Biochemist: Which surface of the target does this nanobody cover? The target is a Uma2 family endonuclease from Micromonospora.

Target sequence: MTAALHDEFPPPGEWTTDDLDRLPDDGRRRPELLDGNLLMSPSPTRLHQSIAGRLMAALEETCPADLDVTQGVEVRISRRRSFIPDLLVAELDASVRNPSQYRANEVLLVVEIVSEGSRSIDRVLKPALYAEADIPYFWRIETEAGIVVHAHKLDPVKQVYVEQARMTDGILLPEPWEMDIPLARITPRSR

Starting nanobody: QVQLVESGGGPVEAGGSLRLSCAASGRTSDIILMAWFRQAPGKEREFLSVLLLSVAITSIADSVKGRFTMSRDPAKITVYLQMNGLKPEDTAVYYCAAVSRRNLGILSGSDDDYDWGQGTQVTVSS

Modelled complex:
Amino acid sequence: MTAALHDEFPPPGEWTTDDLDRLPDDGRRRPELLDGNLLMSPSPTRLHQSIAGRLMAALEETCPADLDVTQGVEVRISRRRSFIPDLLVAELDASVRNPSQYRANEVLLVVEIVSEGSRSIDRVLKPALYAEADIPYFWRIETEAGIVVHAHKLDPVKQVYVEQARMTDGILLPEPWEMDIPLARITPRSR
Amino acid sequence: QVQLVESGGGPVEAGGSLRLSCAASGRTSDIILMAWFRQAPGKEREFLSVLLLSVAITSIADSVKGRFTMSRDPAKITVYLQMNGLKPEDTAVYYCAAVSRRNLGILSGSDDDYDWGQGTQVTVSS
Repeated sequence: MTAALHDEFPPPGEWTTDDLDRLPDDGRRRPELLDGNLLMSPSPTRLHQSIAGRLMAALEETCPADLDVTQGVEVRISRRRSFIPDLLVAELDASVRNPSQYRANEVLLVVEIVSEGSRSIDRVLKPALYAEADIPYFWRIETEAGIVVHAHKLDPVKQVYVEQARMTDGILLPEPWEMDIPLARITPRSR
Repeated sequence: QVQLVESGGGPVEAGGSLRLSCAASGRTSDIILMAWFRQAPGKEREFLSVLLLSVAITSIADSVKGRFTMSRDPAKITVYLQMNGLKPEDTAVYYCAAVSRRNLGILSGSDDDYDWGQGTQVTVSS
């Protein structure tokens, strides 16, 4: 972005989802929107992308017929707040419209795989904002010292996530649907 | 540019309380969020809490949940960290941090986005 384009962009802090839609699609990773501010994440590592892809496949194997698993699709919380979780699970009815973005009330689960460069945002701020948006389930996956899955469920009265499990051997959960995903299934090939 | 000045640190007995303050000056209208971190000797900087100014949402790290509370002065850009039930393990330099709007409102989403204060020492004795 150059100074010659500044008249076409909103003032700093006043970005909206309409402004996101006006950005050229040049094949670069789309920015997220944090209360009127663009949020650019570092490019993901090979390890991050490998875990995301393996988890996508594992979730699809047992995903209930009324749900859909996808990755890298925008969740539009408000006109000023929009995130792109690494994976999400949505209502199938929303997915059959082939959307470029989901509304928060169509999303059952968001998964964030933590990168080094976004640790405080991913660990604390995004969960609070997903919870405020009433998204029922949130997972944080840590990768630095092996794969650790922190699975959370929304307390809808307090609008906070409550950690259900911290899992190092795989994903063994009764909800959002019954899952038994061994660690090896989501662990990339060596190195 | 934003300048941050922490205060309220010092020695305290275990089980005691302290209230840290962080006063922001400079281009404070550009601040999006403010945060507290700490760093014990020989350890990595640890995230403690964040406040998103647009909607006054706070979040606290699990390690101090129930003991530490973050708040703000609504009349000015000053944030507080109320620390209760202090333990010797809480001994550290406590840092205030802020993320400000950049040109075009673009953020990298990393800890490099923060402007940092100089820190205030908290020393908890048994």

Structural biologist: It covers an exposed strand, nearby loops and a largely hydrophobic helical patch. CDR3 pairs with the strand, while CDR2 and part of the framework rest on the patch. All structures and binding effects here are computed predictions, with no experimental measurements behind them. Numbering runs sequentially along each chain, without an antibody scheme.

Biochemist: Would the L52D/L104Y variant bind more weakly than the starting design, or more strongly?

Structural biologist: More weakly, the prediction says, and it has no reliable pose. In the starting design, L52 lies against target L125 and L129, and L104 against target F9. A charge among those leucines is plausibly costly, but either replacement could be responsible.

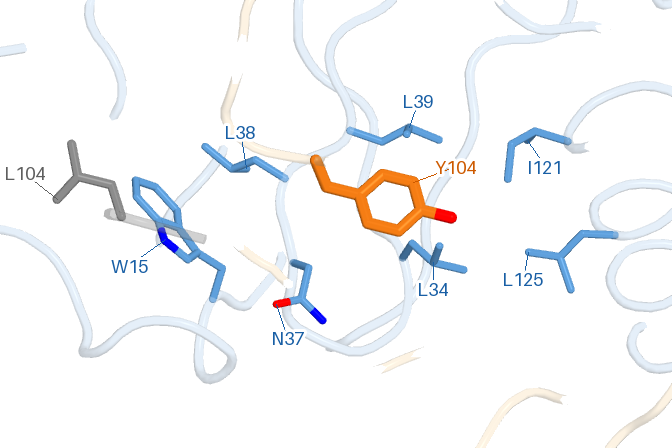
L104Y, overlaid on the earlier pose near target W15 and L38, with the old side chain gray, the new one orange and target residues blue. Here and below, any dashes link polar atoms that lie close in one sampled model; the description keeps to bonds found in a majority of the models.

Biochemist: After I32Y/S110H, how well does the nanobody bind?

Structural biologist: Far less well than before, by prediction. I32 in CDR1 normally touches target N37, while S110 has no steady partner. Tyrosine may be too bulky there, though the variant cannot be placed with confidence.

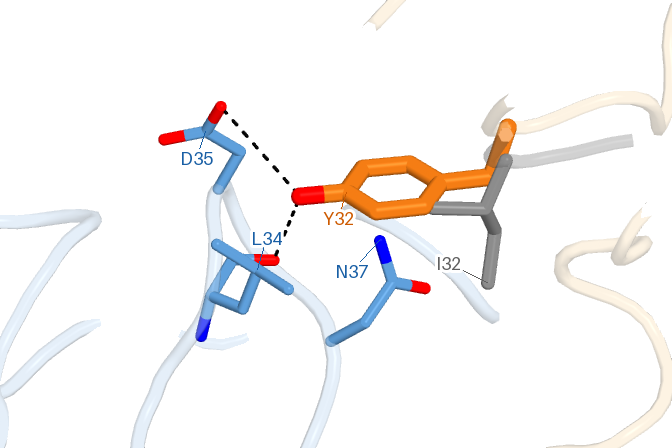
I32Y beside target L34, D35 and N37.

Biochemist: Is R101Y/S110Y a stronger or weaker binder?

Structural biologist: Much weaker, as modelled, so the starting design remains the parent sequence. Its R101 rests on target P12 and G13. With no trustworthy pose for the two tyrosines, contacts cannot explain the drop.

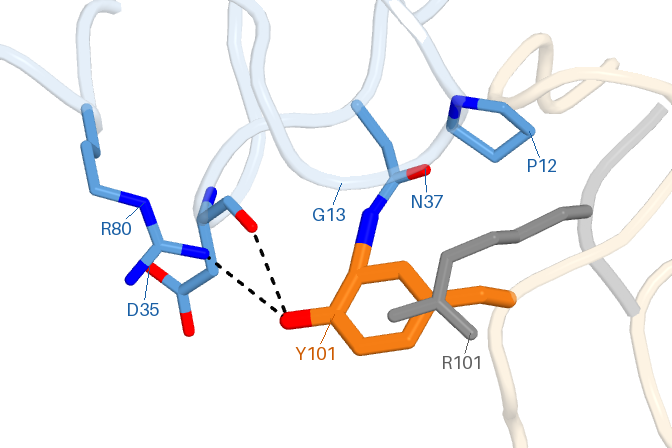
R101Y near target P12, G13 and N37.

Biochemist: Would S108R/G109L, in CDR3, weaken binding or strengthen it?

Structural biologist: It is predicted to strengthen it, and this becomes the parent sequence. Position 109 trades a backbone hydrogen bond with target M40 for leucine packing on target L39, which binder L107 stops touching. R108 only grazes M40. Binder F47 reaches target I121 and S59 bonds to the backbone of target V124, although Y114 loses its bond to target S120. Added hydrophobic contact may outweigh the losses.

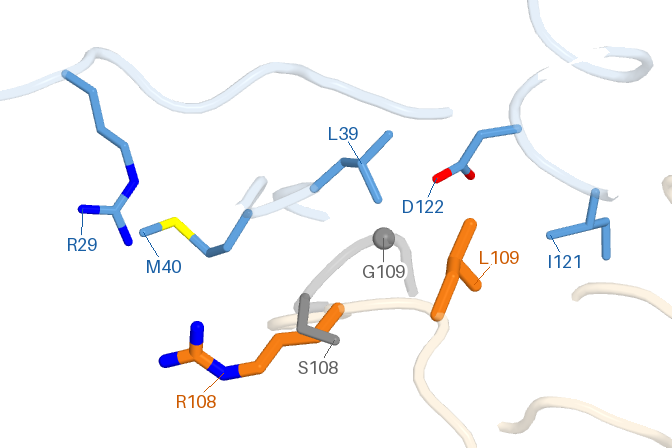
S108R/G109L with target L39, M40 and I121.

Biochemist: How good is binding after V50M/G105F?

Structural biologist: Probably poorer than before, the modelling suggests. M50 reaches target L125 and F105 meets target P12, but the backbone bond from 105 to target L38 disappears. Binder L104 also lets go of target F9 and W15, and F47 of target I121. The added bulk seems to displace its neighbours.

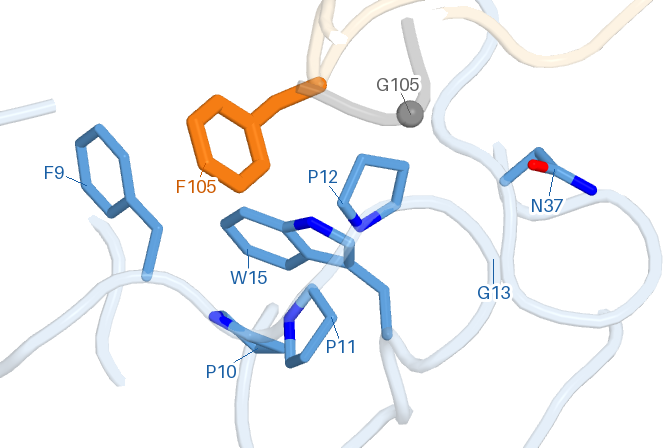
G105F near target F9, P12 and W15.

Biochemist: Is L107F/S110V stronger or weaker than the parent sequence?

Structural biologist: Weaker, by prediction. F107 keeps the backbone bonds to target L38 and M40 and extends its packing from target N37 to L34, L38 and L39. Binder position 110 stays marginal. The contacts offer no clear reason for the decline.

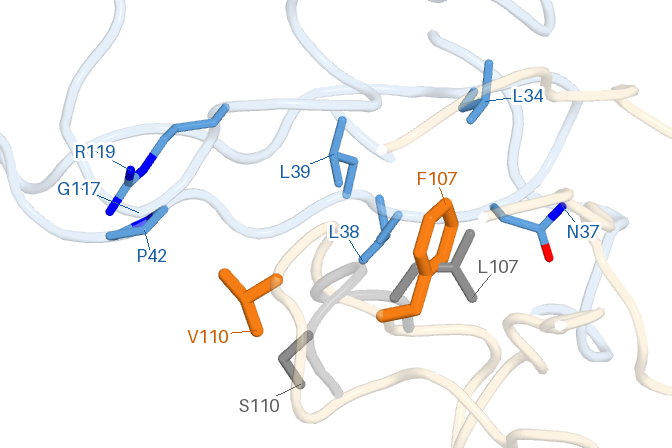
L107F/S110V with target L34, N37, L39 and G117.

Biochemist: Would L104V/I106Y bind more weakly or more strongly?

Structural biologist: More strongly, as computed, and both replacements carry forward. Where I106 touches target L38, Y106 spans P31, L38 and M40. V104 gives up target F9 and W15, and binder G105 loses its backbone bond to L38. The ring's broader coverage of this nonpolar patch may compensate.

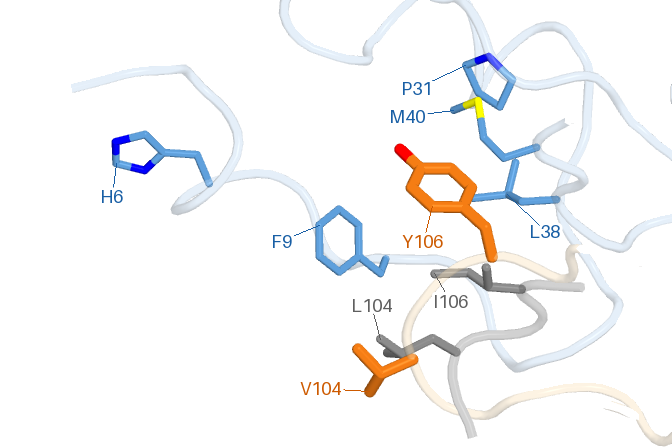
L104V/I106Y with target F9, P31, L38 and M40.

Biochemist: After S54G/R101H, how well does it bind?

Structural biologist: Less well, according to the prediction. H101 keeps target P12 and G13 and adds a hydrogen bond to N37, while binder R108 and L109 gain backbone bonds to target R119. But glycine removes the bond from S54 to target D35 and may loosen CDR2, which could outweigh those gains.

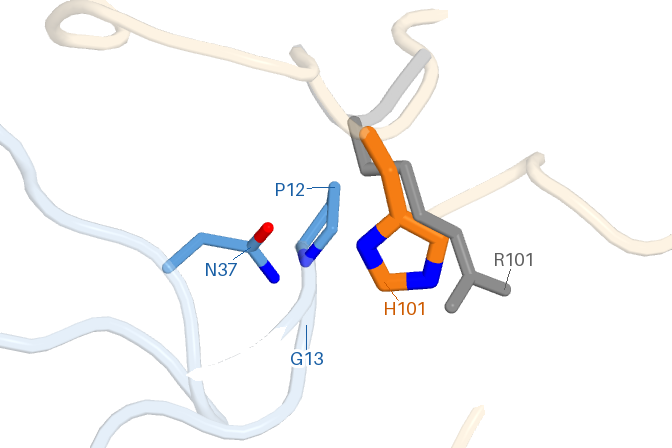
R101H beside target P12, G13 and N37.

Biochemist: Does I32N/V55Y make a stronger or weaker binder?

Structural biologist: A far weaker one, as predicted, with no dependable pose. Asparagine replaces a hydrophobic side chain against target N37, and tyrosine goes where V55 just skims target D35, R81 and E132. Lost packing and crowding are both possible.

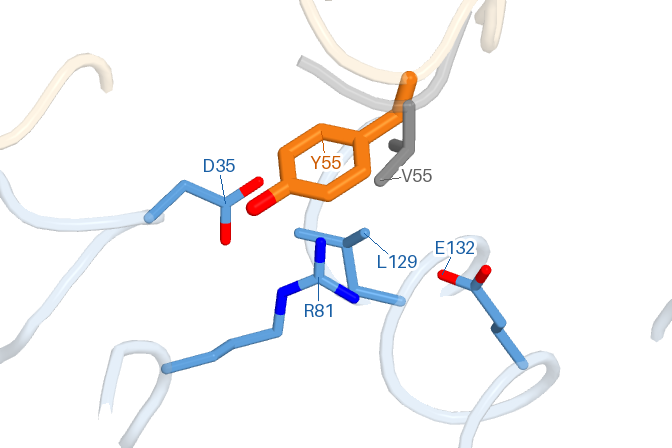
V55Y, overlaid on the earlier pose, near target D35, R81 and E132.

Biochemist: Would I32V/I57L bind more weakly than the parent sequence, or more strongly?

Structural biologist: More strongly, by prediction, so it becomes the parent sequence. V32 still touches target N37, while position 57 moves from target E132 to A128 and L129, seemingly better company for a hydrophobic side chain. Binder V50 gains target L125, R108 makes a backbone bond to target R119, and L109 leans on that same arginine. Binder S59 loses packing against target V124 but keeps its hydrogen bond.

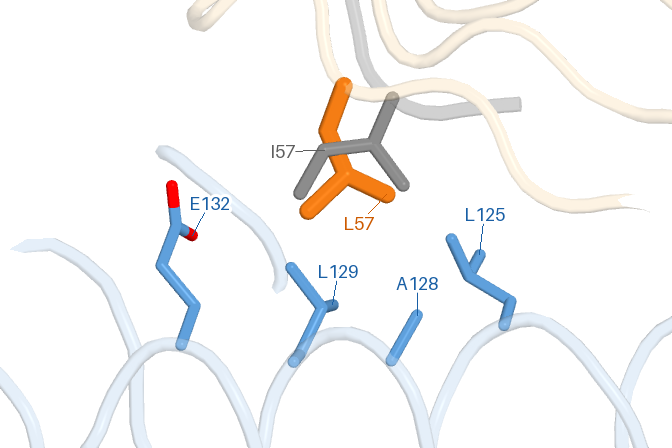
I57L with target A128, L129 and E132.

Biochemist: How does binding fare after V104I/Y106I?

Structural biologist: It is expected to fall. I104 recovers target F9 and W15, and binder G105 regains its backbone bond to target L38. However, I106 keeps only target L38 and M40, losing P31, and binder N103 leaves target P12. This hints that the ring is worth more than the recovered contacts.

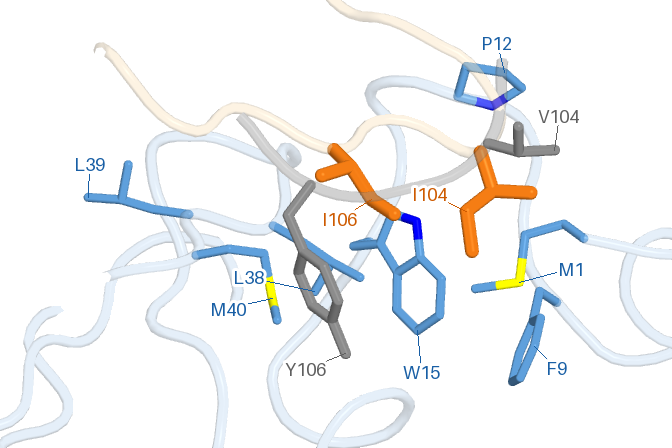
V104I/Y106I with target F9, W15, L38 and M40.

Biochemist: Is V104I/R108S stronger or weaker?

Structural biologist: Weaker, as modelled. I104 again engages target F9 and W15, but serine loses the arginine's contacts with target M40 and R119. Binder Y106 also slips off target P31. Both steps with I104 lose that contact, so a larger residue at 104 may pull the loop away.

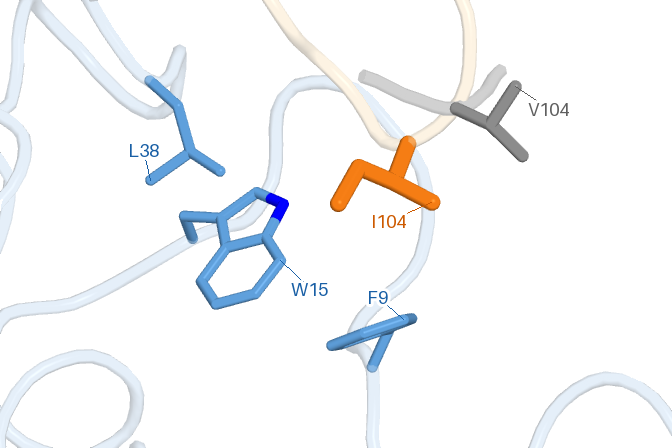
V104I beside target F9, W15 and L38.

Biochemist: Would R108E/L109Q lower affinity or raise it?

Structural biologist: It sharply lowers predicted affinity. E108 leaves target M40 and R119 and sits against target D122, where the negative charges presumably repel. Q109 only brushes target P42, giving up the leucine's hold on target L39, R119 and I121.

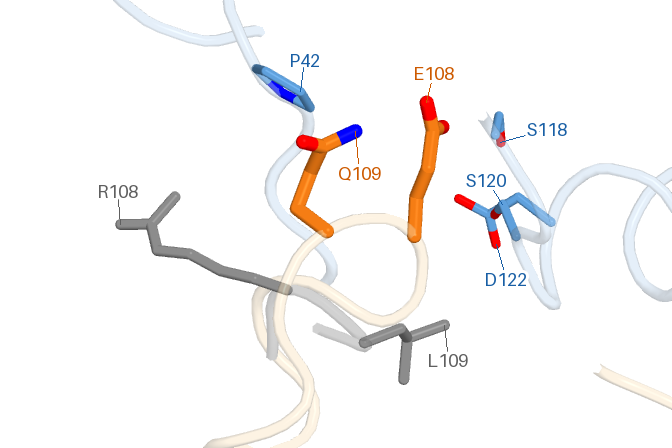
R108E/L109Q near target P42 and D122, with the old binder overlaid on the new pose.

Biochemist: After R101Y/R108Y, how well does the nanobody bind?

Structural biologist: Far less well, by prediction. The tyrosines still touch target P12 and M40, respectively, but the backbone bond from 108 to target R119 goes, and binder V50 leaves target I121. Removing two positive charges may also matter on a surface carrying D35 and D122.

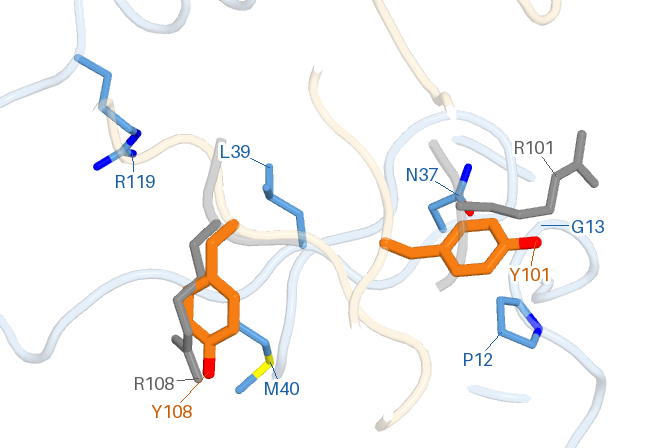
R101Y/R108Y with target P12, M40 and R119.

Biochemist: Is L52H/Y106V stronger or weaker than the parent sequence?

Structural biologist: Much weaker, as computed, and no convincing pose emerges. In the parent sequence, L52 nestles among target L34, L125 and L129, and Y106 covers target P31, L38 and M40. Making one polar and the other small probably undermines both patches.

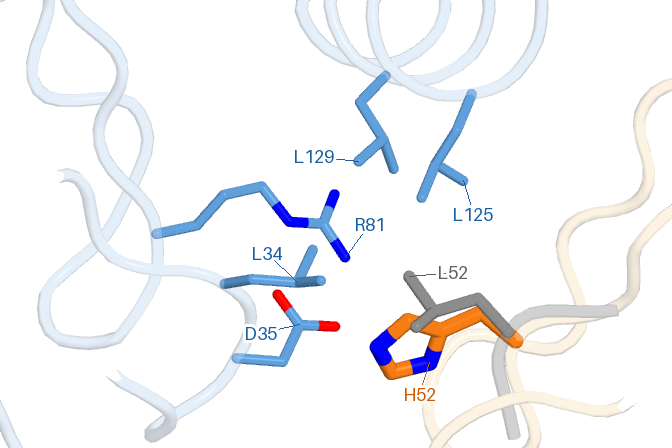
L52H, overlaid on the earlier pose, among target L34, L125 and L129.

Biochemist: Would V32I/S59E bind more weakly or more strongly?

Structural biologist: More weakly, the prediction says. I32 keeps target N37. E59 lies against target V124 and A128 but lacks serine's hydrogen bond to the V124 backbone. Binder V50 loses target L125, and R108 and L109 each lose a contact with target R119, suggesting a shifted fit.

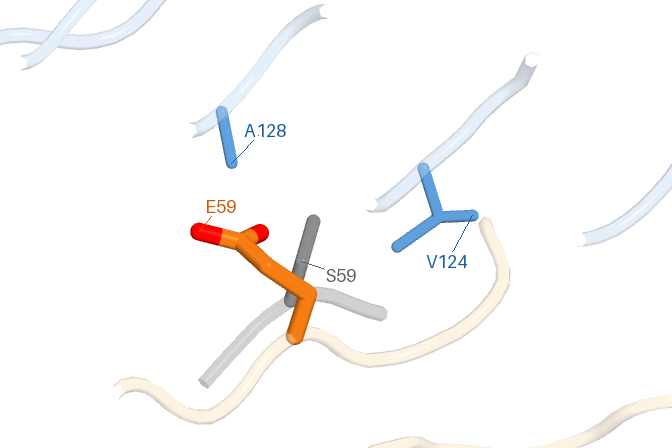
S59E beside target V124 and A128.

Biochemist: How well does it bind with V32I/L107V?

Structural biologist: Less well than before, as modelled. V107 retains target N37 and the backbone bonds to L38 and M40, but I32 now only skims target L34 and N37. Binder Y106 loses target P31 and V50 loses target L125, though R101 gains a bond to N37. The two replacements' effects cannot be separated.

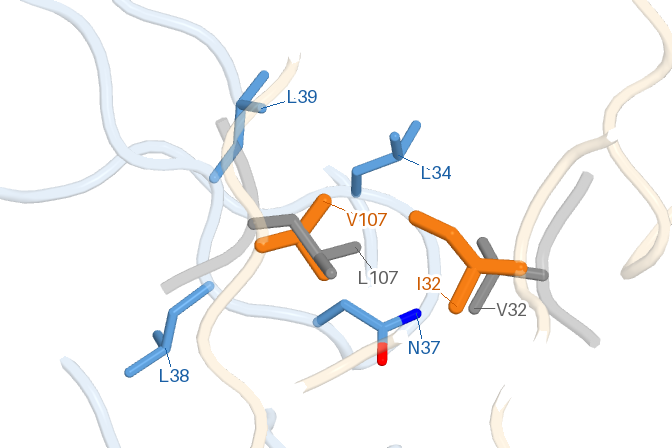
V32I/L107V with target L34, N37, L38 and L39.

Biochemist: Which design comes out best overall?

Structural biologist: The one carrying I32V/I57L/L104V/I106Y/S108R/G109L. It is predicted to bind far better than the starting design, with a confidently modelled interface.

Its sequence: QVQLVESGGGPVEAGGSLRLSCAASGRTSDIVLMAWFRQAPGKEREFLSVLLLSVALTSIADSVKGRFTMSRDPAKITVYLQMNGLKPEDTAVYYCAAVSRRNVGYLRLSDDDYDWGQGTQVTVSS

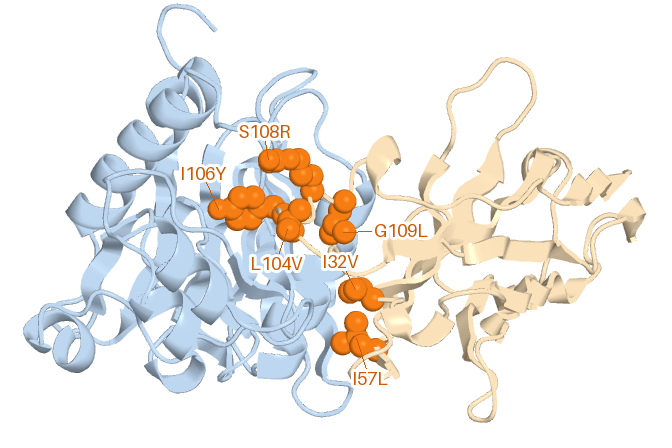
The whole final complex, with the target pale blue, the binder pale orange and side chains that differ from the start as orange spheres.

Biochemist: So what does this target want from a binder?

Structural biologist: The predictions favor a CDR3 whose backbone at L107 pairs with target L38 and M40. Around it, they favor an aromatic ring at 106 reaching target P31, arginine at 108 by target M40 and R119, and leucine at 109 against target L39 and I121. Modest valines suit binder positions 32 and 104.

On the helical patch, they favor hydrophobic side chains at binder positions 33, 47, 50, 52 and 57, covering target I121, V124, L125, A128 and L129. Serines at 54 and 59 supply hydrogen bonds to target D35 and the V124 backbone, and R101 rests on target P12.

They disfavor polar or charged residues at binder positions 52 and 109, negative charge at 59 or 108, and aromatic rings at 32, 55, 101, 105, 107 or 108. Every step pairs two replacements, so each single-position preference is an inference, and extra contacts alone do not ensure better predicted binding.